Tuning an antibody Fv against an ABM domain-containing protein

The target was an ABM domain-containing protein: MIHRVNQFYAADNQAQSLKEFFQELVDYINNSEGCMGCQLLQDEQDDSHFVILEQWQTKEAHQASLNQYPADKMQAAMPLFGKPPEGDYYTLIKE

The starting Fv, numbered sequentially along each chain, was: VH: QVQLQQSGAELVKPGASVKLSCKASGYTFGTGFMNWVRQRPEQGLEWIGWILPANGNTQYNEKFKGKATLTTDTSSSTAYMQLSRLTSEDSAVYFCARLGWNPGLDYWGQGTLVTVSA VL: DIVMTQSPATLSVTPGDRVSLSCRASQSVSSRLHWYQQKSHESPRLLIKYASELESGIPSRFSGSGSGSDFTLSINSVEPEDVGVYYCQNGYSDSVTFGAGTKLELK

Modelled complex:
Amino acid sequence: MIHRVNQFYAADNQAQSLKEFFQELVDYINNSEGCMGCQLLQDEQDDSHFVILEQWQTKEAHQASLNQYPADKMQAAMPLFGKPPEGDYYTLIKE
Amino acid sequence: QVQLQQSGAELVKPGASVKLSCKASGYTFGTGFMNWVRQRPEQGLEWIGWILPANGNTQYNEKFKGKATLTTDTSSSTAYMQLSRLTSEDSAVYFCARLGWNPGLDYWGQGTLVTVSA
Amino acid sequence: DIVMTQSPATLSVTPGDRVSLSCRASQSVSSRLHWYQQKSHESPRLLIKYASELESGIPSRFSGSGSGSDFTLSINSVEPEDVGVYYCQNGYSDSVTFGAGTKLELK
């Protein structure tokens, strides 16, 4: 099991729209092969800042899900982003 | 096939401005962040900034604020960088480079040589 | 700014050697570290992303390791075509910095 932590920032005045997009994205991620869980978080002090916590069987399962995401949906979402997403892999040390 | 085709070499005088272009093909132009990178003679790489064509958002290296201005024309899938108040220290090769959804600058243009000469 | 320090500045090798290039960040970048190769008169080419993920089309003799502030690019068996300059890049998209490069040359 590997954890993925992604951070995102909405463009000006797009926080609500990006939130709605991410709610749909979470459903896609949860239905992806090898996904073990997915949580969408919004920064309490900055409505434009989101974190998606993901649990995957393998890095390859995460990469496959990312690569299979519909290109037309990604294109439609791009105007909502303020800057490039950032993400990292983590190993679970303690629960 | 992703390709980034940059405009030709520029020879300009100190104090002038120049506008460089980077024409993209092989992907949907709005789905990536177009980065610009400077390489001065016998020196390494310096990041200038990026622009998101989908909404016009930019981020600049503080060193290049006021020097570089990034724009796009989505109808022609072309990114532009204007360099202002050129000095001899601005003589360099300037690259455009794509940051797609996957990390890293995965495709680079061939570079545009800018020579600032009195 | 995050300062990326590469060592050595130049590395002279014989084909077949196993080599390691060092990159150190002035503060932790987690795994957000990318490696590029630039051959003479060419544009840079992405080799490794996220410290250790090999980019598609890059020969398997290349590998990356490290996390936090200390990173290594390794070439298992150097080939003559590997001559060039290797750059590391901190992967934060709003404060991108590159190392000064390591020049790989043949003896």

All structures and binding changes here were computed predictions, not measurements.

The first variant was VH N102->D + VL S93->A, and the way I see the prediction, it was a non-event for binding. VH 102 only brushed the target either way. The VL alanine stayed against target P84 but gave up the serine's hydrogen bonds to target E86, suggesting those were dispensable. The starting design stayed in place.

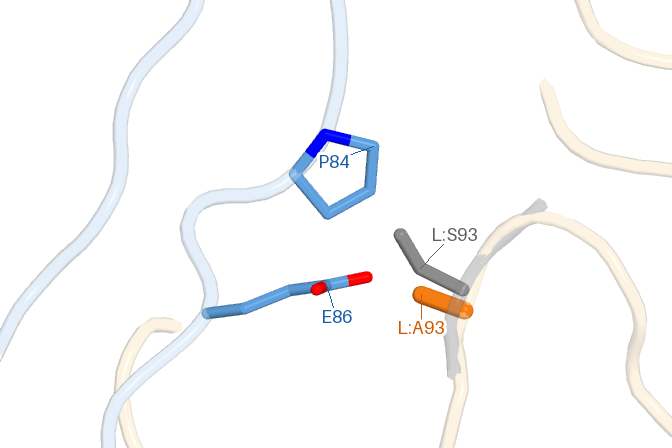
VL S93->A beside target P84 and E86, with the old side chain gray, the new one orange and target residues blue. In every panel, a dashed line is a polar contact in that particular model; some don't hold up in repeat predictions, and the text doesn't count them.

What VH N55->Y + VL Y50->D did to predicted binding was reduce it sharply. VH N55 had hydrogen-bonded to the backbone of target P79 and F81, whereas tyrosine merely leaned on the proline. The VL swap lost contact with target G87 and put a negative charge near target D88. Either change could have hurt, and neither was kept.

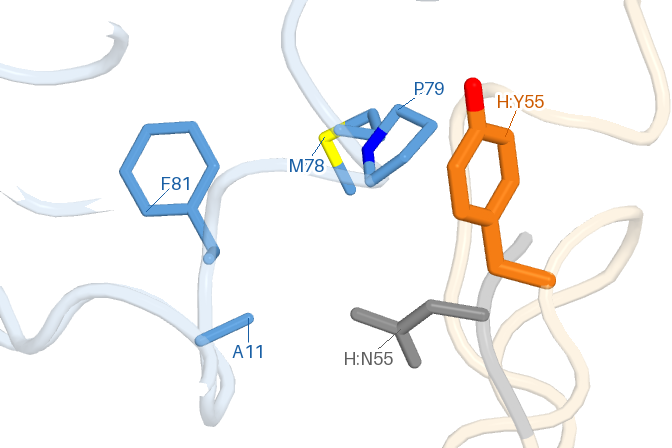
VH N55->Y with target A11, M78, P79 and F81.

Introduced into the starting binder, VH N57->Q + VL R32->H was a predicted setback. Glutamine touched target G82 without the asparagine's backbone hydrogen bond. Histidine traded the arginine's salt bridges to target E86 and D88 for hydrogen bonds to target G87 and D88. The two effects could not be separated.

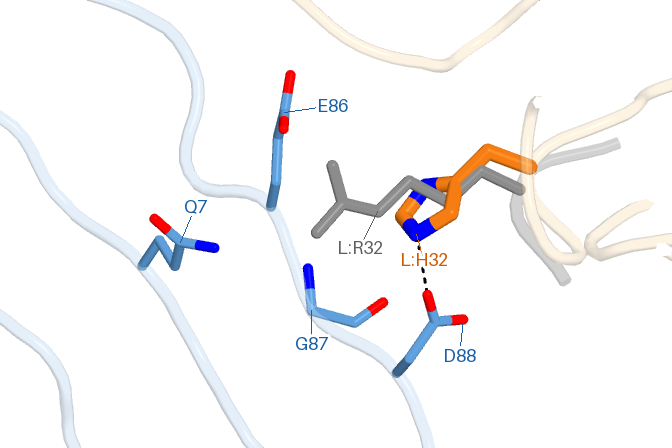
VL R32->H with target E86, G87 and D88.

With VH L52->N + VH N57->I, predicted binding improved. Leucine had only grazed target M78 and F81, but asparagine hydrogen-bonded to the backbone of both, a natural job for a small amide. Isoleucine gave up the bond to target G82 and nestled against that glycine and target A11. Polar and greasy side chains seemed better placed this way round, and the pair was carried forward.

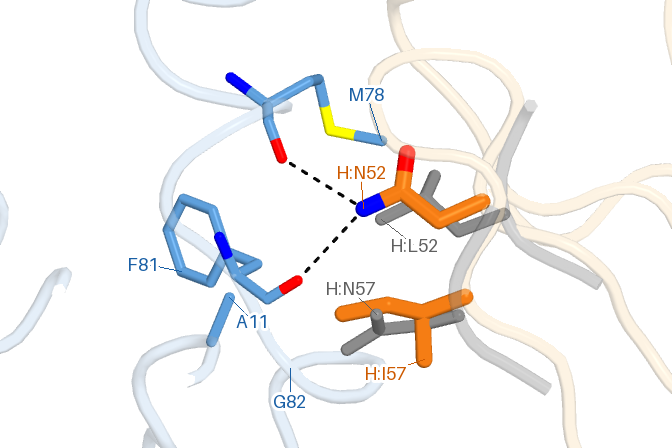
VH L52->N + VH N57->I with target A11, M78, F81 and G82.

VH N55->S + VL S93->R was predicted to make a looser binder than the best design so far. Serine, perhaps too short, missed the asparagine's bonds to the backbone of target P79 and F81. Arginine formed no salt bridge with target E86 despite the opposite charge, and the earlier hydrogen bonds there vanished.

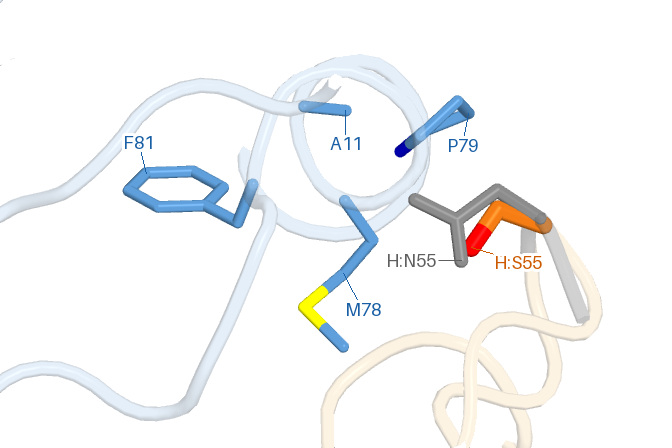
VH N55->S with target P79 and F81.

As I read the prediction, VH G30->T + VL E53->I was a gain for binding. VH 30 remained at the fringe. The VL glutamate had rested against target Y89, while isoleucine also reached target K59 and Q63, whose hydrocarbon stems can suit a nonpolar neighbor. Elsewhere, VL S30 gained a hydrogen bond to target D88 and VL K49 to target Q63, though VL D94 lost its salt bridge to target K83. The contacts hinted at the isoleucine without isolating it, and both swaps were kept.

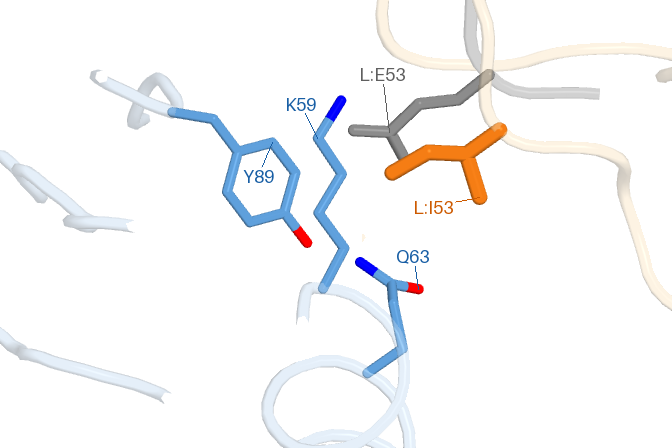
VL E53->I with target K59, Q63 and Y89.

What VH G32->H + VH N102->D did to modelled binding was improve it. By now VH N102 hydrogen-bonded to target Q63 and N67. Aspartate kept the former bond and added a salt bridge to target R4. Histidine, like glycine, hardly met target M78. The salt bridge was a tempting explanation, but the same aspartate had appeared in the neutral first variant without forming it, so the surroundings probably mattered. Both swaps joined the best design so far.

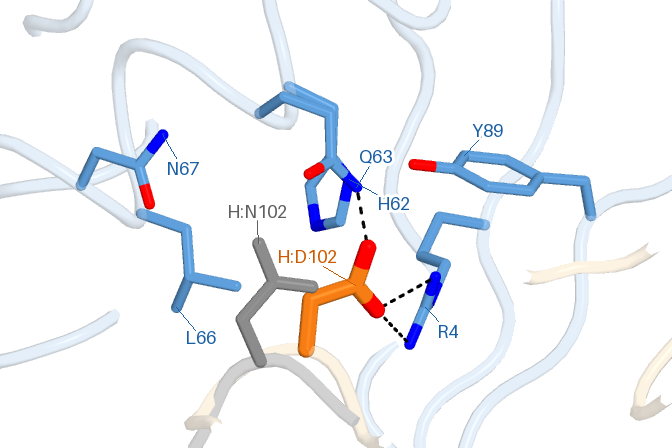
VH N102->D with target R4, Q63, L66 and N67.

Introduced into this binder, VH F33->L + VL S93->G was a setback for predicted binding. The phenylalanine ring had spanned target M78, K83 and P84, and the smaller leucine reached only the proline. Glycine lost the serine's hold on target P84 and E86. Since alanine had been tolerated at VL 93, I suspected the missing ring, though glycine's flexibility could also have cost something.

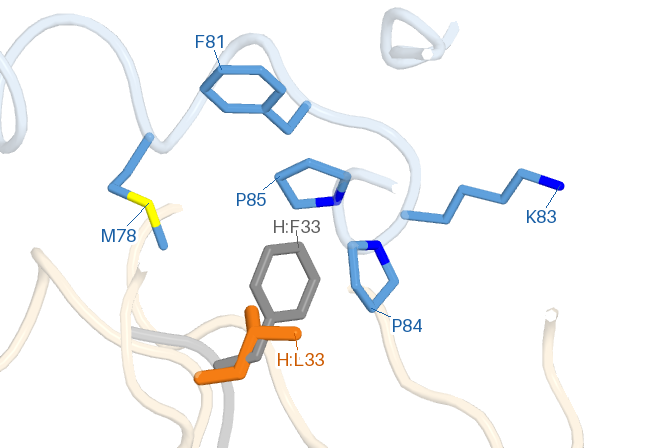
VH F33->L with target M78, K83 and P84.

With VH T31->Y + VH W101->V, computed binding suffered badly. Tyrosine kept the threonine's contacts and added a hydrogen bond to the backbone of target A71. Tryptophan, however, had covered a hydrophobic patch of target L66, Y69 and M74, and valine touched only the leucine. Losing that broad cover seemed the likelier cause.

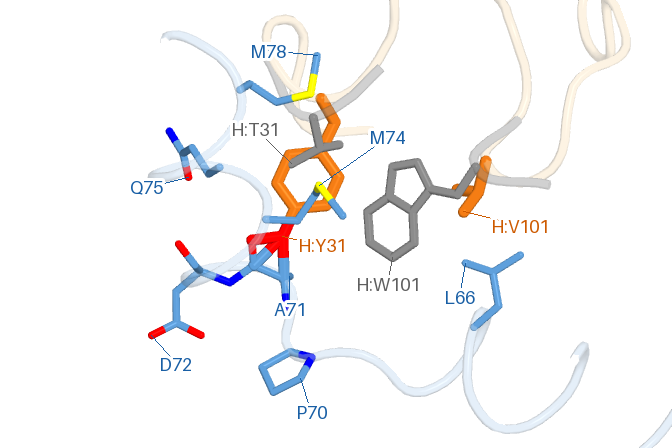
VH T31->Y + VH W101->V with target L66, A71, M74 and Q75.

VH H32->M + VL K49->L came out as a looser binder in the prediction. Methionine stayed as marginal to target M78 as histidine had been, while leucine could not make the framework lysine's hydrogen bond to target Q63. VH W101 also shifted from target Y69 toward target M78, F81 and P85, and VL S93 lost its bonds to target E86.

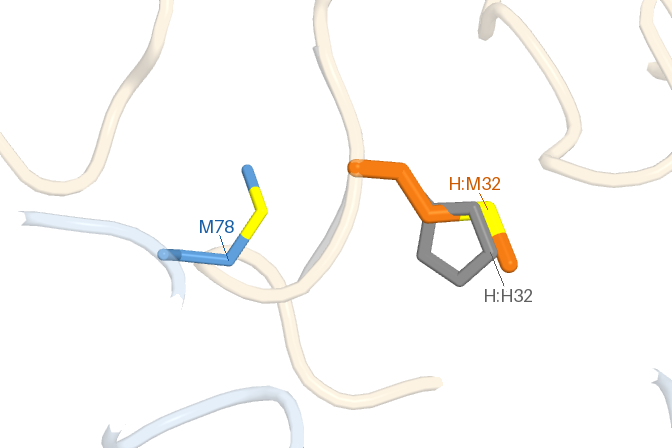
VH H32->M beside target M78.

The way I see it, VH I57->A + VL R32->P left predicted binding about where it was. Alanine gave up the snug fit against target A11 and G82, and proline erased the salt bridges to target E86 and D88. VL Y50 picked up contact with that aspartate, but the contacts did not really explain why so much loss was tolerated. Neither swap was kept.

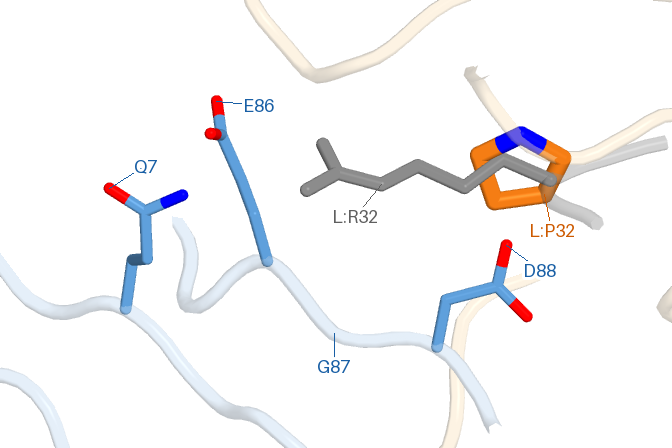
VL R32->P with target E86, G87 and D88.

What VL S30->I + VL D94->Y did to expected binding was essentially nothing. Isoleucine dropped a hydrogen bond to target D88, while tyrosine removed a negative charge from beside target E86. The effects may have cancelled, or both may have been small. The best design so far was unchanged.

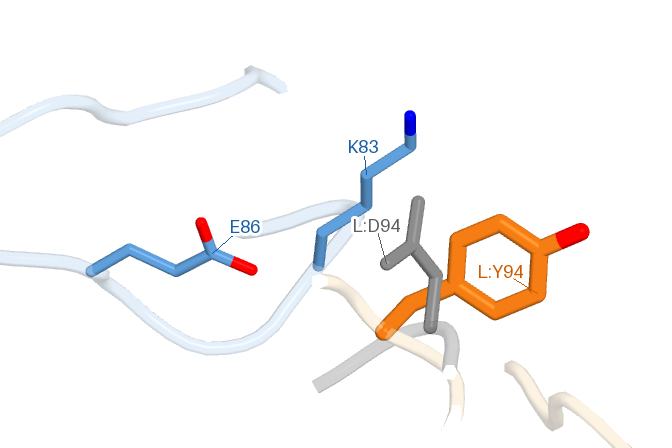
VL D94->Y with target K83 and E86.

Introduced next, VH T30->Q + VH N55->Y was a setback for modelled binding. VH 30 stayed peripheral. Tyrosine again forfeited the backbone bonds to target P79 and F81, and it took over the contact with target A11 from VH I57. Bulk apparently could not stand in for a well-placed amide.

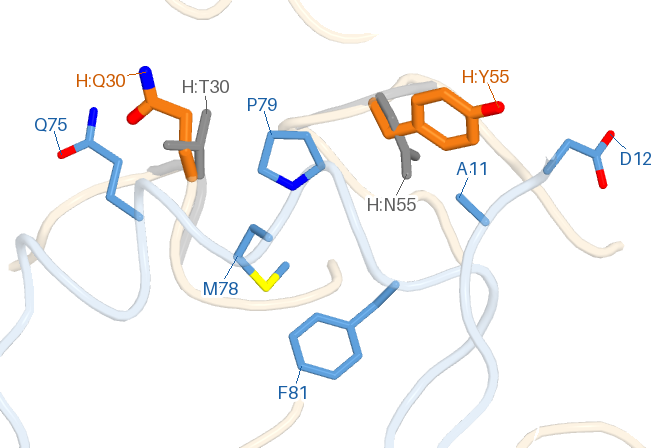
VH T30->Q + VH N55->Y with target A11, Q75, P79 and F81.

As for VH T30->N + VL Y50->P, predicted binding was about the same. Proline lost the tyrosine's contacts with target R4, G87 and Y89, hydrogen bonds included. Asparagine gained a hydrogen bond to target Q75, which may have compensated. The pair was not carried forward.

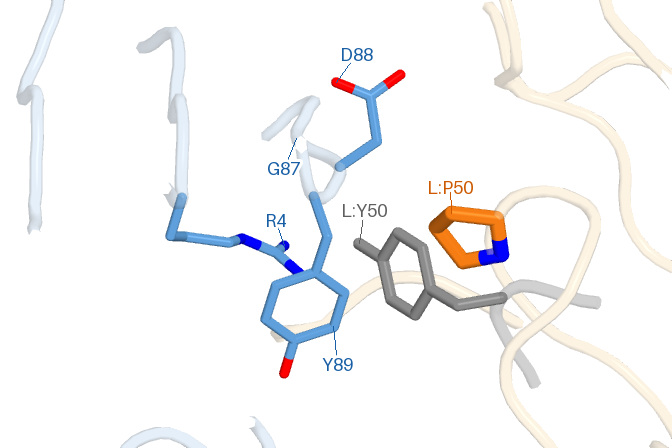
VL Y50->P with target R4, G87, D88 and Y89.

VH N55->E + VL Y50->R was computed to loosen binding. Glutamate, which normally cannot donate a hydrogen bond from its side chain, lost the backbone bonds to target P79 and F81. Arginine gained a salt bridge to target D88 but sat near the positive target R4. Every variant replacing VH N55 had fared worse, which pointed to that asparagine, although it was never changed alone.

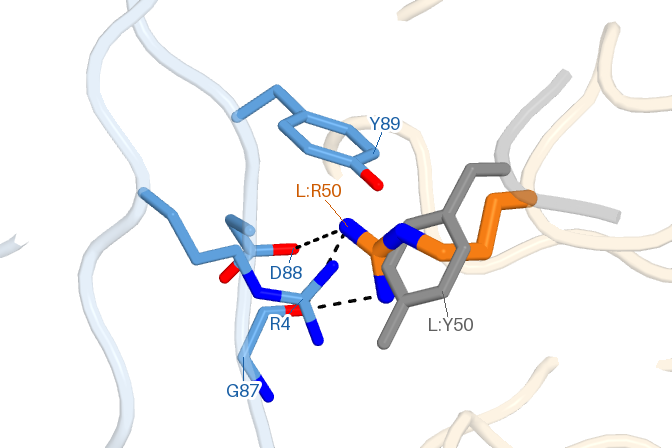
VL Y50->R with target R4, G87 and D88.

On my reading of the prediction, VH H32->F + VL Y92->H was a loss for binding. Both positions only skimmed the target before and after, so their own contacts did not explain it. VH W101 again left target Y69, this time for target M78 and P85.

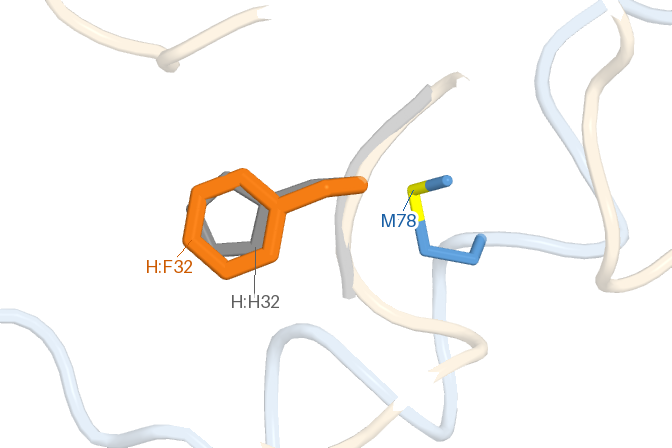
VH H32->F beside target M78.

What VH H32->M + VL R32->K did to predicted binding was reduce it. Lysine kept the salt bridge to target E86 but not to target D88. The proline variant had lost both without evident harm, so suspicion fell on VH H32, which may have shaped the neighboring loops. VH W101 left target Y69 once more, although it had also done so in neutral variants.

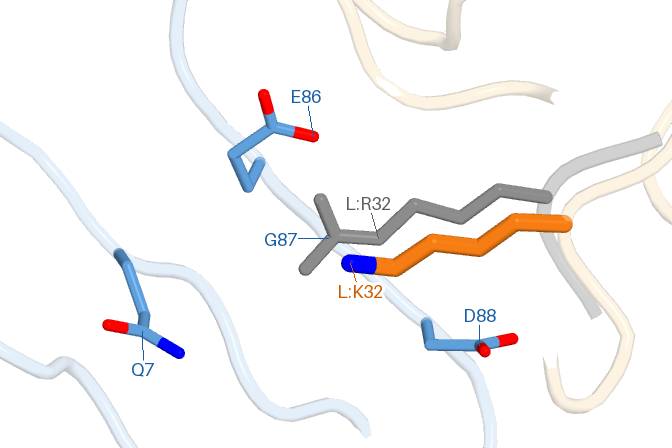
VL R32->K with target E86, G87 and D88.

The best design overall carried VH G30->T + VH G32->H + VH L52->N + VH N57->I + VH N102->D + VL E53->I. It was predicted to bind far better than the start, with a confidently modelled interface.

Its sequence was: VH: QVQLQQSGAELVKPGASVKLSCKASGYTFTTHFMNWVRQRPEQGLEWIGWINPANGITQYNEKFKGKATLTTDTSSSTAYMQLSRLTSEDSAVYFCARLGWDPGLDYWGQGTLVTVSA VL: DIVMTQSPATLSVTPGDRVSLSCRASQSVSSRLHWYQQKSHESPRLLIKYASILESGIPSRFSGSGSGSDFTLSINSVEPEDVGVYYCQNGYSDSVTFGAGTKLELK

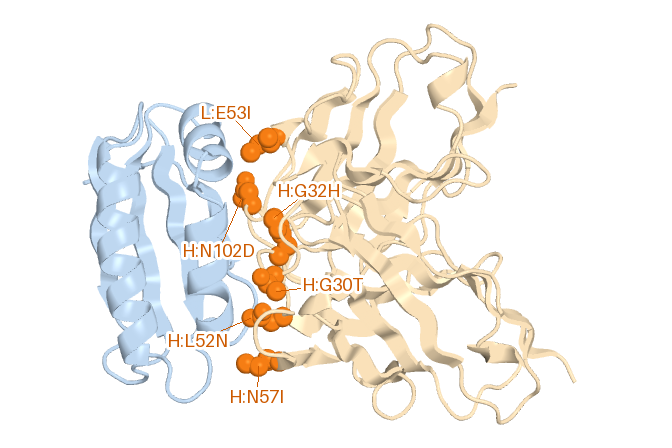
The final complex, with the target pale blue, the binder pale orange and side chains that differ from the start as orange spheres.

Against this target, the predictions favored asparagines at VH 52 and VH 55 to hydrogen-bond with the backbone of target M78, P79 and F81. They favored large aromatics on the hydrophobic surfaces, with VH F33 across target M78, K83 and P84, and VH W101 over target L66, Y69 and M74. Gains also came with isoleucine at VL 53 near target K59 and Y89, aspartate at VH 102 facing target R4, and histidine at VH 32, whose role seemed indirect. Because the swaps came in pairs, each assignment was an inference.

The predictions were more forgiving around target E86 through D88, where some VL hydrogen bonds and salt bridges could go with little change. They disfavored variants that replaced VH N55 or VH H32, shrank VH F33 or VH W101, or put a charge at VL 50, where either sign met a like charge in target R4 or D88.